Scientist: A glutamate in a loop of the target, 6-carboxy-5,6,7,8-tetrahydropterin synthase from Eubacteriales, sits cradled by this nanobody's CDR2.

The target sequence is: MKYHRLKYRLCMQHSFDGKIEHKHQHLIEIEIVARQMEEDFLEFASMNSILEEVFGPYQYKYLNEYPEFEGDTSIEHLGEVFYGKVKHALEEQHWKFARFEISETPLRIYAIVEETF

The starting binder is: EVQLVESGGGLVQPGGSLRLSCAASGFDFKVWLMYWVRQAPGKGLEWVATIGATKGTTYYVDSVKGRFTISRDNAKKSLYLQMNSLRAEDTAVYYCARTFGFTGDLRALVNRIDYRGQGTLVTVSS

Predicted starting complex, target first:
Amino acid sequence: MKYHRLKYRLCMQHSFDGKIEHKHQHLIEIEIVARQMEEDFLEFASMNSILEEVFGPYQYKYLNEYPEFEGDTSIEHLGEVFYGKVKHALEEQHWKFARFEISETPLRIYAIVEETF
Amino acid sequence: EVQLVESGGGLVQPGGSLRLSCAASGFDFKVWLMYWVRQAPGKGLEWVATIGATKGTTYYVDSVKGRFTISRDNAKKSLYLQMNSLRAEDTAVYYCARTFGFTGDLRALVNRIDYRGQGTLVTVSS
């Protein structure tokens, strides 16, 4: 099995208490691992363009104001929301989703794993 | 195949109640933000209510607050709208819809529908 691994950097703003005067900016690192489906797929979007479609709208945005995060912008909850969006977008383009990682520091990573490799 | 099938519409007198249901199939219902929109005769789509995927947070257009309740049952892959104290201006075709992408302003969700069902007619009349 051959896997593609792509990192994506999202610069976003949030506040833990929901108060805009307490907002601050984070650089979030996201890592996606996926494998291509069978060679008979004729048209693929690149993983990079798929990730830009999912994450691009949130670049430099204050995430607390978006209802999809339901008032919780902790890294773990962002991970749950983004995992679902990324998995759907990749599978629509004939990638098999394997692993999602999200972190704001290199010392603490939240991971969602579907395939061990 | 993605399917959303609305039901529960009908004719009801002002002040009455209806419960709309939406049965979902062909997708992972629990990760989708779900909502109701409606289209009154001769008018465009209007956002009615939204429920979040992970925490079940609910949002309503001001004209229905306190009268309508949106809910979901992820195990049954179903979305509901309990409509109480119905008014003539609530007469519309009601659509169950899903969105996955960037939502933005809730009122703009009518422009971000990824998929919607065929609708169920609610008529509020004496």
């Amino acid at each position: 099995m051959k896997y593609h691994r792509l990192k994506y950097r999202l610069c976003m703003q949030h506040s833990f208490d929901g108060k805009i005067e307490h907002k601050h900016q984070h650089l979030i690192e996201i890592e996606i691992v996926a494998r291509q489906m069978e060679e008979d797929f004729l048209e693929f979007a690149s993983m990079n363009s798929i990730l830009e479609e999912v994450f691009g709208p949130y670049q430099y945005k204050y995430l607390n104001e978006y209802p999809e995060f339901e008032g919780d912008t902790s890294i773990e909850h962002l991970g749950e929301v983004f995992y679902g969006k990324v998995k759907h977008a990749l599978e629509e383009q004939h990638w098999k989703f394997a692993r999602f990682e999200i972190s704001e520091t290199p010392l603490r990573i939240y991971a969602i794993v579907e395939e061990t490799f | 195949e993605v399917q959303l099938v609305e039901s529960g519409g009908g004719l009801v007198q002002p002040g009455g109640s209806l419960r709309l249901s939406c049965a979902a199939s062909g997708f992972d219902f629990k990760v989708w933000l779900m909502y109701w929109v409606r289209q009154a005769p001769g008018k465009g789509l209007e956002w009615v209510a939204t429920i979040g995927a992970t925490k079940g947070t609910t949002y309503y257009v001001d004209s229905v607050k306190g009268r309508f309740t949106i809910s979901r049952d992820n195990a049954k892959k179903s979305l509901y709208l309990q409509m109480n104290s119905l008014r003539a201006e609530d007469t519309a075709v009601y659509y169950c819809a899903r969105t996955f992408g960037f939502t933005g302003d809730l009122r703009a969700l009518v422009n971000r529908i990824d998929y919607r069902g065929q609708g169920t007619l609610v008529t509020v009349s004496s």

How do they meet?

Colleague: That glutamate is E70, numbering sequentially along each chain rather than by an antibody scheme. Binder residues 53 to 57 make backbone hydrogen bonds with it. Elsewhere, the binder rests against the target's P67 and E68, and a helix carrying G84, K85 and H88. All the structures and effects on binding here are computed predictions, not measurements.

Scientist: Call the best design so far the template. In CDR2, A53 makes a backbone hydrogen bond to target E70. Would A53S strengthen the binder's grip?

Colleague: Yes, it is predicted to, and S53 enters the template. Serine makes the same backbone bond, so the contacts don't explain the gain.

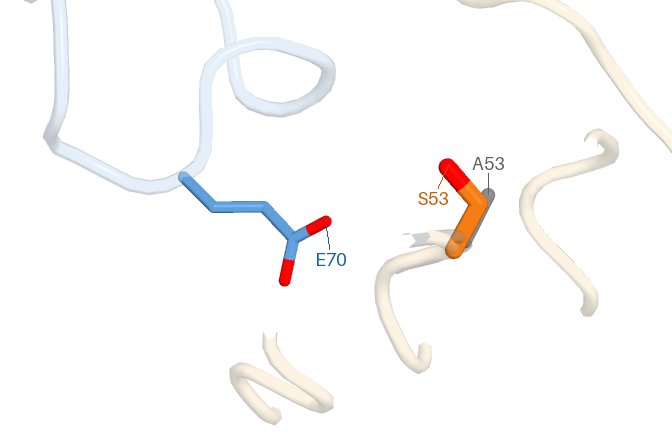
A53S beside target E70, with the old side chain gray, the new one orange and target residues blue. In every panel, a dashed line is a polar contact in that particular model; a bond that most other predictions lack is treated as absent in the text.

Scientist: G104 in CDR3 only grazes target E65 and P67. If the G104K design were built, would it beat the template?

Colleague: Most likely, yes, so K104 is carried forward. The lysine lies against target E65 and Y66 and forms a salt bridge with E65. Its length and positive charge probably suit an acidic patch that glycine can hardly reach.

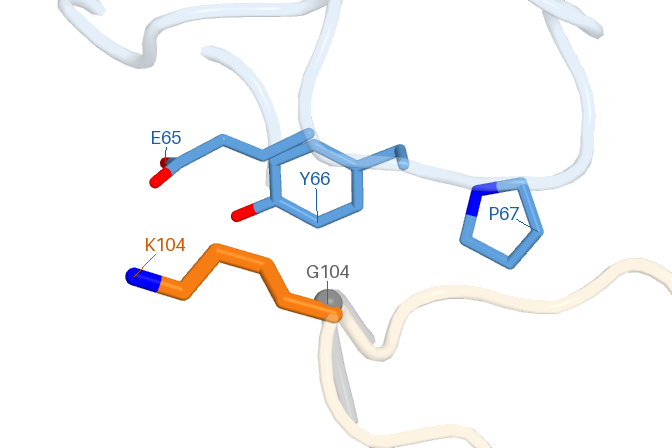
G104K with target E65, Y66 and P67.

Scientist: G101 in CDR3 has scant contact with target E68. Is G101P favourable or unfavourable for binding?

Colleague: Neither; it is predicted to be neutral, and G101 stays. Proline meets E68 and makes backbone hydrogen bonds to target Y58 and K85. However, the backbone bonds from binder F100 to K85 and binder F102 to E68 disappear, so gains and losses may cancel.

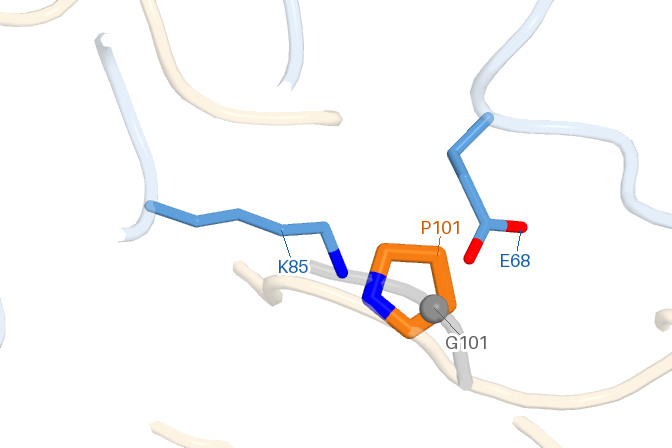
G101P with target E68 and K85.

Scientist: W32 in CDR1 rests against target H88. True or false: the W32S design binds less tightly than the template.

Colleague: True, far less tightly in the prediction. Serine has no stable target contact. Binder F102 loses its backbone bond to E68, while binder D28 gains a salt bridge to target K87 and binder G101 a backbone bond to K85. Those gains apparently cannot replace a broad aromatic ring against the histidine.

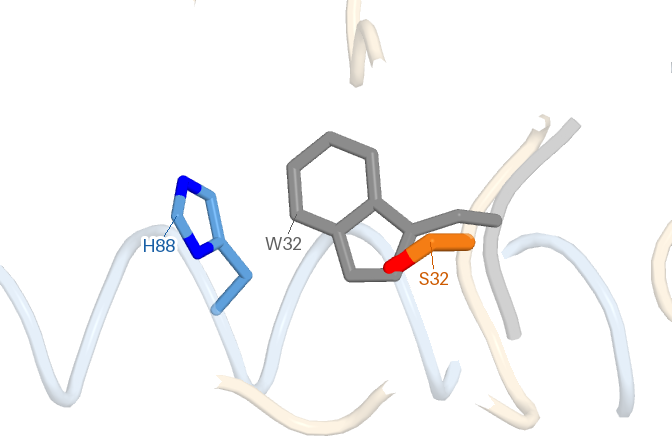
W32S with target H88.

Scientist: F100 in CDR3 lies across target G84, K85 and H88, with a backbone bond to K85. Is the F100Y version a better binder than the template?

Colleague: No, it is predicted to be poorer. Tyrosine keeps the K85 and H88 contacts and adds a hydrogen bond to H88, but leaves G84. Accommodating the hydroxyl may shift the ring off the helix surface that glycine leaves exposed.

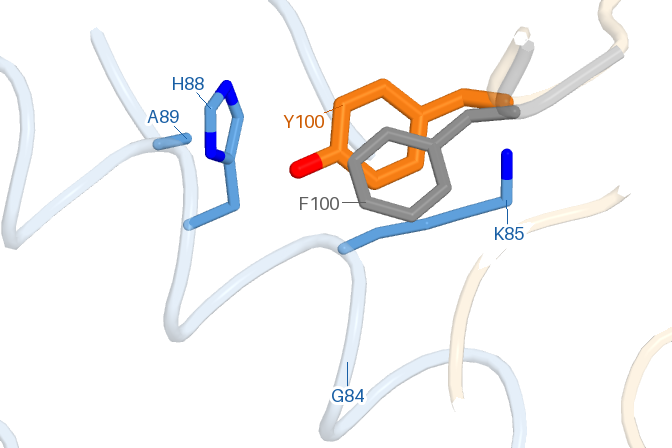
F100Y with target G84, K85, H88 and A89.

Scientist: R98 in CDR3 just brushes target H88. Would R98T tighten the grip?

Colleague: No, the modelled grip weakens. Threonine makes no lasting target contact. Binder W32 gains contact with K85, but binder F100 loses its G84 contact and its bond to K85, and binder Y59 loses a hydrogen bond to the P67 backbone. The arginine may help position other binder residues.

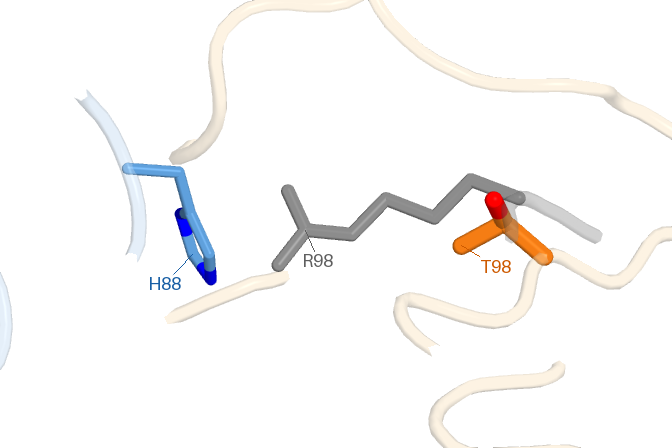
R98T with target H88.

Scientist: In CDR2, S53 and T54 make backbone bonds to target E70. T54 also hydrogen-bonds to E70 and target H77, and leans on H77. If built, would S53R+T54R beat the template?

Colleague: Probably not; it is expected to fall far short. The binder cannot be placed reliably, so there are no new contacts to trust. Long arginines may crowd the cradle around E70 despite their complementary charge, though neither substitution can be blamed alone.

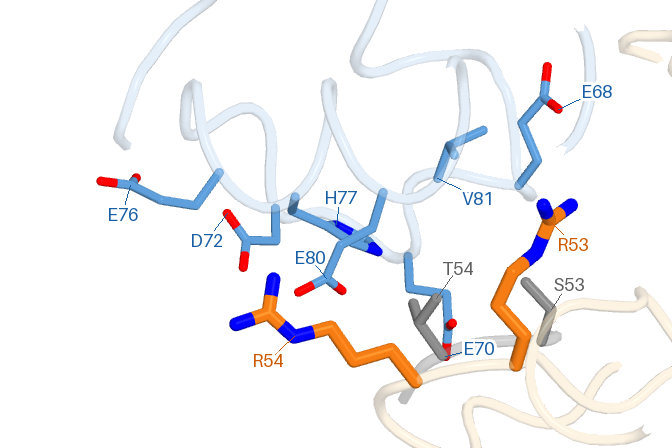
S53R+T54R with nearby target residues, including E68, E70, D72 and H77.

Scientist: In CDR3, K104 touches target Y66 and pairs with E65, while L106 sits against target P67. Is K104L+L106Y favourable or unfavourable?

Colleague: Strongly unfavourable, by the prediction. L104 still touches E65 and Y66, and Y106 still meets P67, but the salt bridge is gone. The lost charge, the bulkier ring at 106, or both could be responsible.

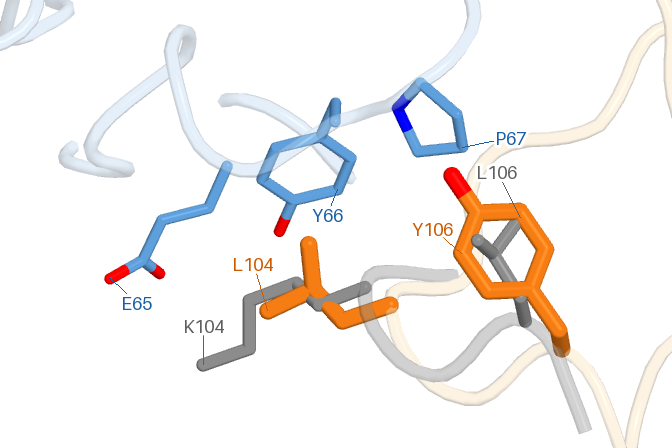
K104L+L106Y with target E65, Y66 and P67.

Scientist: Back to binder F100, spanning target G84, K85 and H88. True or false: the F100W design binds less tightly than the template.

Colleague: False; predicted binding is roughly equal, and F100 stays. Tryptophan covers the same residues and keeps the backbone bond to K85. Unlike tyrosine, it holds on to G84, which may be why it is tolerated.

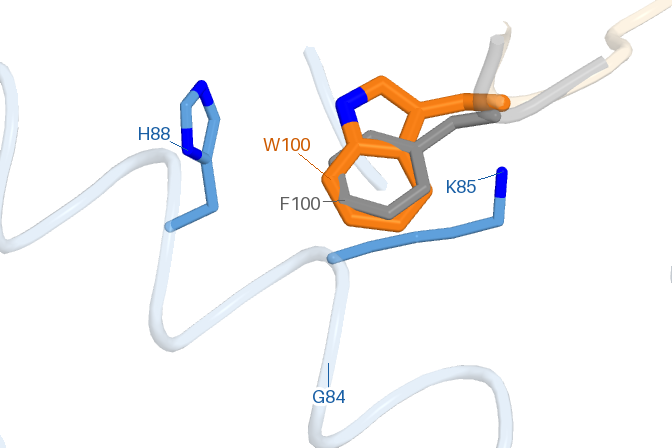
F100W with target G84, K85 and H88.

Scientist: Binder K104 has its salt bridge to target E65 and its contact with Y66. Does K104Y make a better binder than the template?

Colleague: No, a poorer one is predicted. Tyrosine lies against both residues but cannot form the salt bridge. With only this position changed, that suggests the charge matters beyond simply covering the surface.

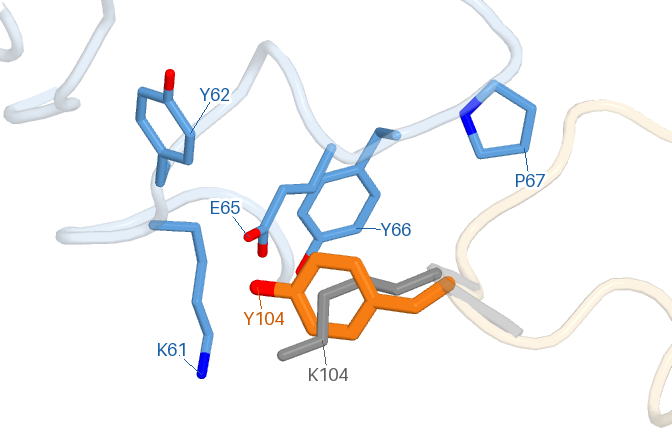
K104Y with target K61, Y62, E65, Y66 and P67.

Scientist: V31 in CDR1 touches target G84. F102 in CDR3 rests on target P57 and Y58, with a backbone bond to E68. Would V31Q+F102Y strengthen the grip?

Colleague: Yes, computed binding is stronger, and both join the template. Q31 reaches target Y83 as well as G84. Y102 keeps the old contacts, adds K85, and hydrogen-bonds to the backbone of target V54. Glutamine's reach and tyrosine's hydroxyl may each help, but this design cannot separate them.

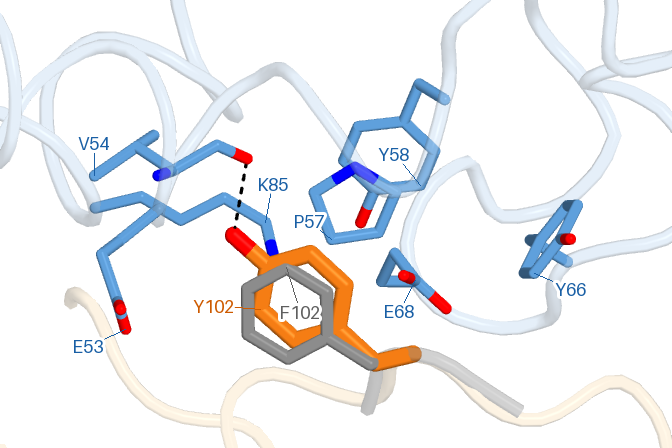
F102Y with surrounding target residues, including V54, P57, Y58, E68 and K85.

Scientist: G52 in CDR2 hardly contacts target E70. Assuming G52L were built, would it outdo the template?

Colleague: Probably not; it is predicted to fall far behind, with no dependable binding arrangement. Glycine takes little room and permits unusual backbone angles, and the loop around E70 may need either property.

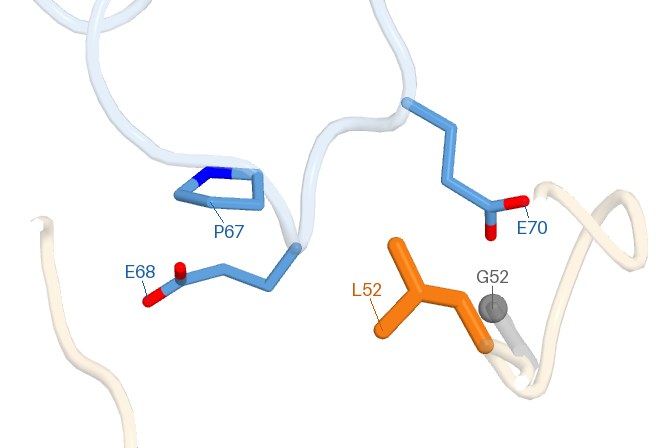
G52L with target P67, E68 and E70.

Scientist: Take that same G52, at the edge of E70, together with binder T54, which hydrogen-bonds to target E70 and H77. Is G52R+T54R favourable or unfavourable?

Colleague: Very unfavourable in the prediction, and the binder's position is again uncertain. The individual effects are unresolved, but the result fits the idea that this loop has little room for bulk at these positions, even with acidic target residues nearby.

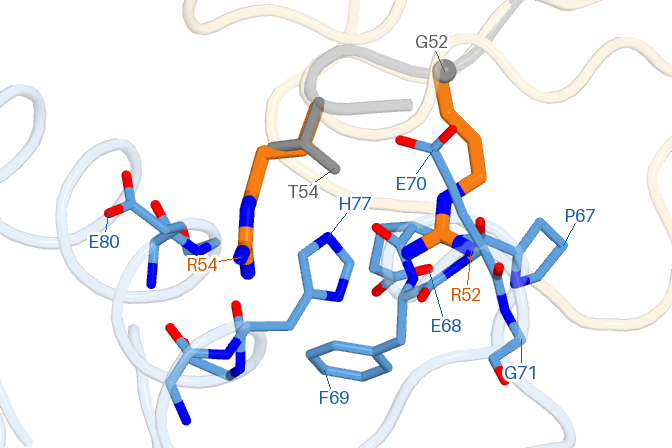
G52R+T54R laid onto the template's pose, with target residues including E68, E70, H77 and E80.

Scientist: T103 in CDR3 skims target Y66, P67 and E68. True or false: the T103I design binds less tightly than the template.

Colleague: False; modelled binding is about equal, so T103 remains. Isoleucine only grazes Y66 and P67. Neither side chain engages the target much, which probably explains the indifference.

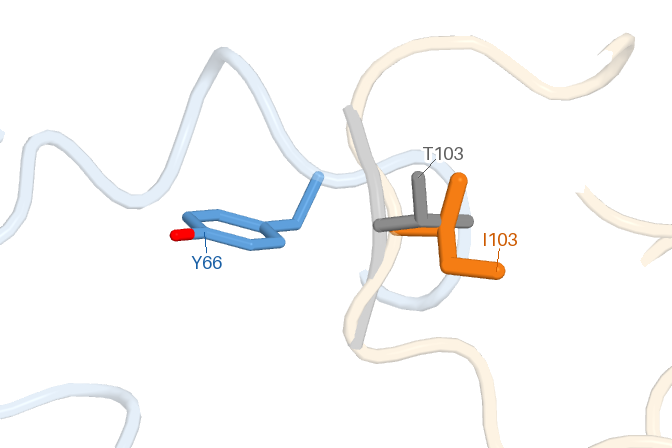
T103I with target Y66.

Scientist: Binder F100 still has its ring against target G84, K85 and H88. Is the F100P version a better binder than the template?

Colleague: No, it is expected to be poorer. Proline retains the backbone bond to K85 but gives up the packing along the helix, and binder Q31 loses touch with target Y83. Its small ring probably cannot cover enough surface.

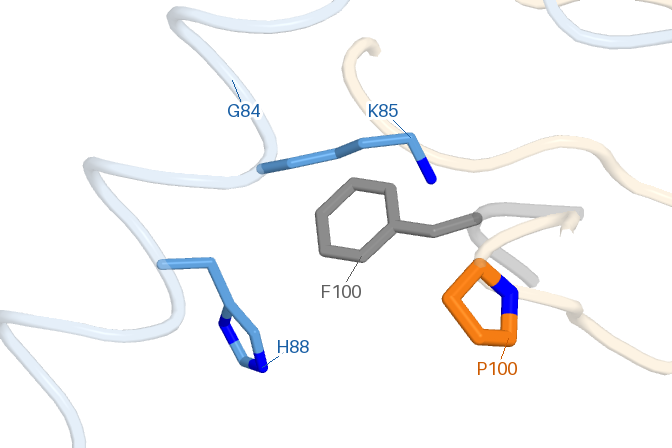
F100P with target G84, K85 and H88.

Scientist: G56 in CDR2 makes a backbone bond to target E70. Would G56Y improve the hold?

Colleague: No, predicted binding stays roughly where it is, and the template keeps G56. The backbone bond survives, and binder Y102 gains some packing against target V54. The new ring finds no target partner, so it may point away from the interface.

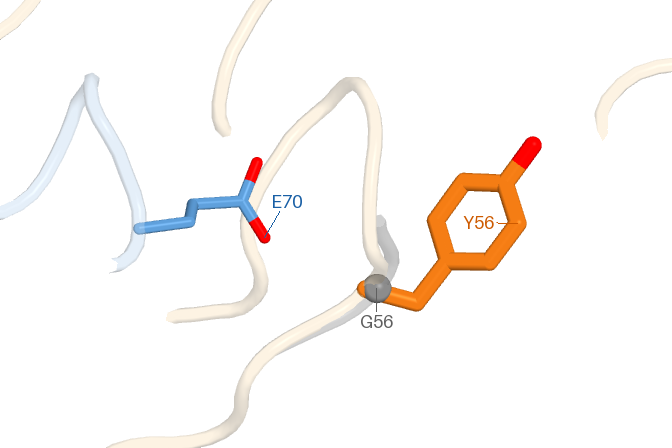
G56Y with target E70.

Scientist: Y59 in CDR2 and L106 in CDR3 both press against target P67, and Y59 hydrogen-bonds to its backbone. If Y59T+L106V were built, would it beat the template?

Colleague: Probably not; it is predicted to fall short. V106 still touches P67, and binder L33 now does too, but T59 has no consistent target contact. Losing the tyrosine's ring and hydrogen bond is a plausible cause, although the smaller valine may contribute.

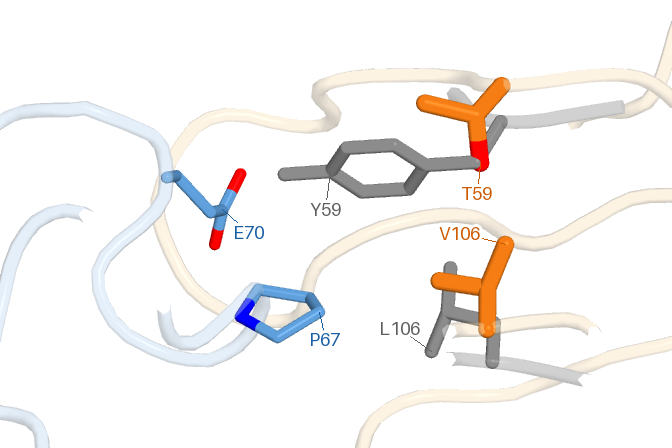
Y59T+L106V with target P67 and E70.

Scientist: Binder K104 lies along target E65 and Y66, pairing its charge with E65. Is K104R favourable or unfavourable?

Colleague: Neither; it looks neutral in the prediction, so K104 stays. Arginine preserves both the packing and the salt bridge. Since glycine and tyrosine fare worse than lysine, positive charge seems to be the useful feature.

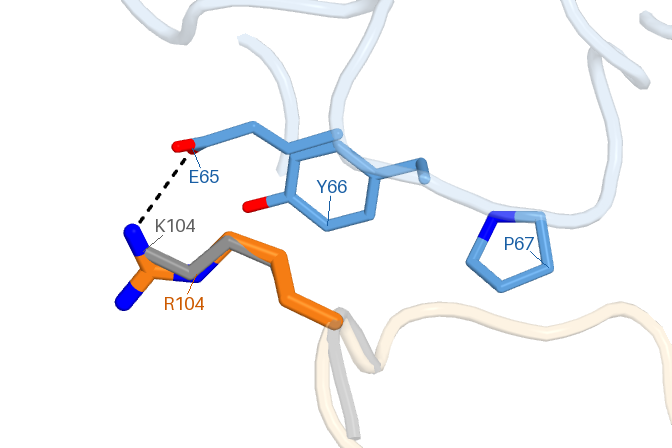
K104R with target E65, Y66 and P67.

Scientist: Which design ranks highest overall?

Colleague: The one carrying V31Q+A53S+F102Y+G104K. It is predicted to bind far better than the start, and its interface is modelled with confidence.

Its sequence is: EVQLVESGGGLVQPGGSLRLSCAASGFDFKQWLMYWVRQAPGKGLEWVATIGSTKGTTYYVDSVKGRFTISRDNAKKSLYLQMNSLRAEDTAVYYCARTFGYTKDLRALVNRIDYRGQGTLVTVSS

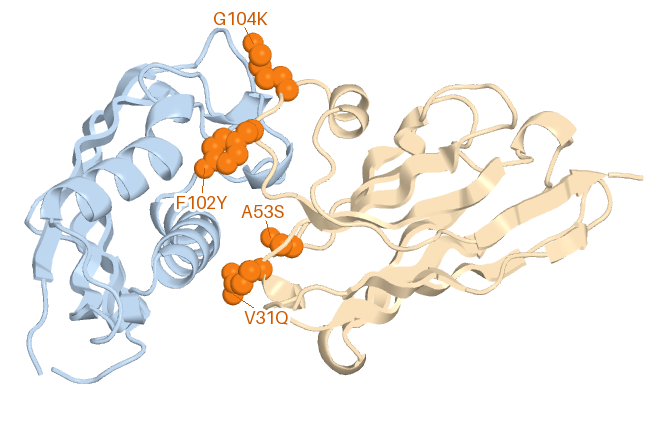
The whole final complex, with the target pale blue, the binder pale orange and the side chains that differ from the start as orange spheres.

Scientist: So what does this target want from a binder?

Colleague: The predictions favour a compact CDR2 around target E70, with glycine at 52, serine at 53, and T54 and T57 supplying hydrogen bonds. Binder K55 pairs with target D72, though no substitution probes it.

Along the target's G84, K85 and H88, they favour aromatic rings: tryptophan at binder position 32, and phenylalanine or tryptophan at 100. Facing target E65, they favour lysine or arginine at 104. Binder Q31 and Y102 are favoured as a pair, reaching target Y83 and the V54 backbone. So is keeping binder Y59 and L106 together against target P67, along with binder R98, which seems to act indirectly.

Proline at 101, isoleucine at 103 and tyrosine at 56 are tolerated without predicted gain. The predictions argue against bulk at 52, paired arginines in the E70 cradle, serine at 32, threonine at 98, tyrosine or proline at 100, and an uncharged side chain at 104.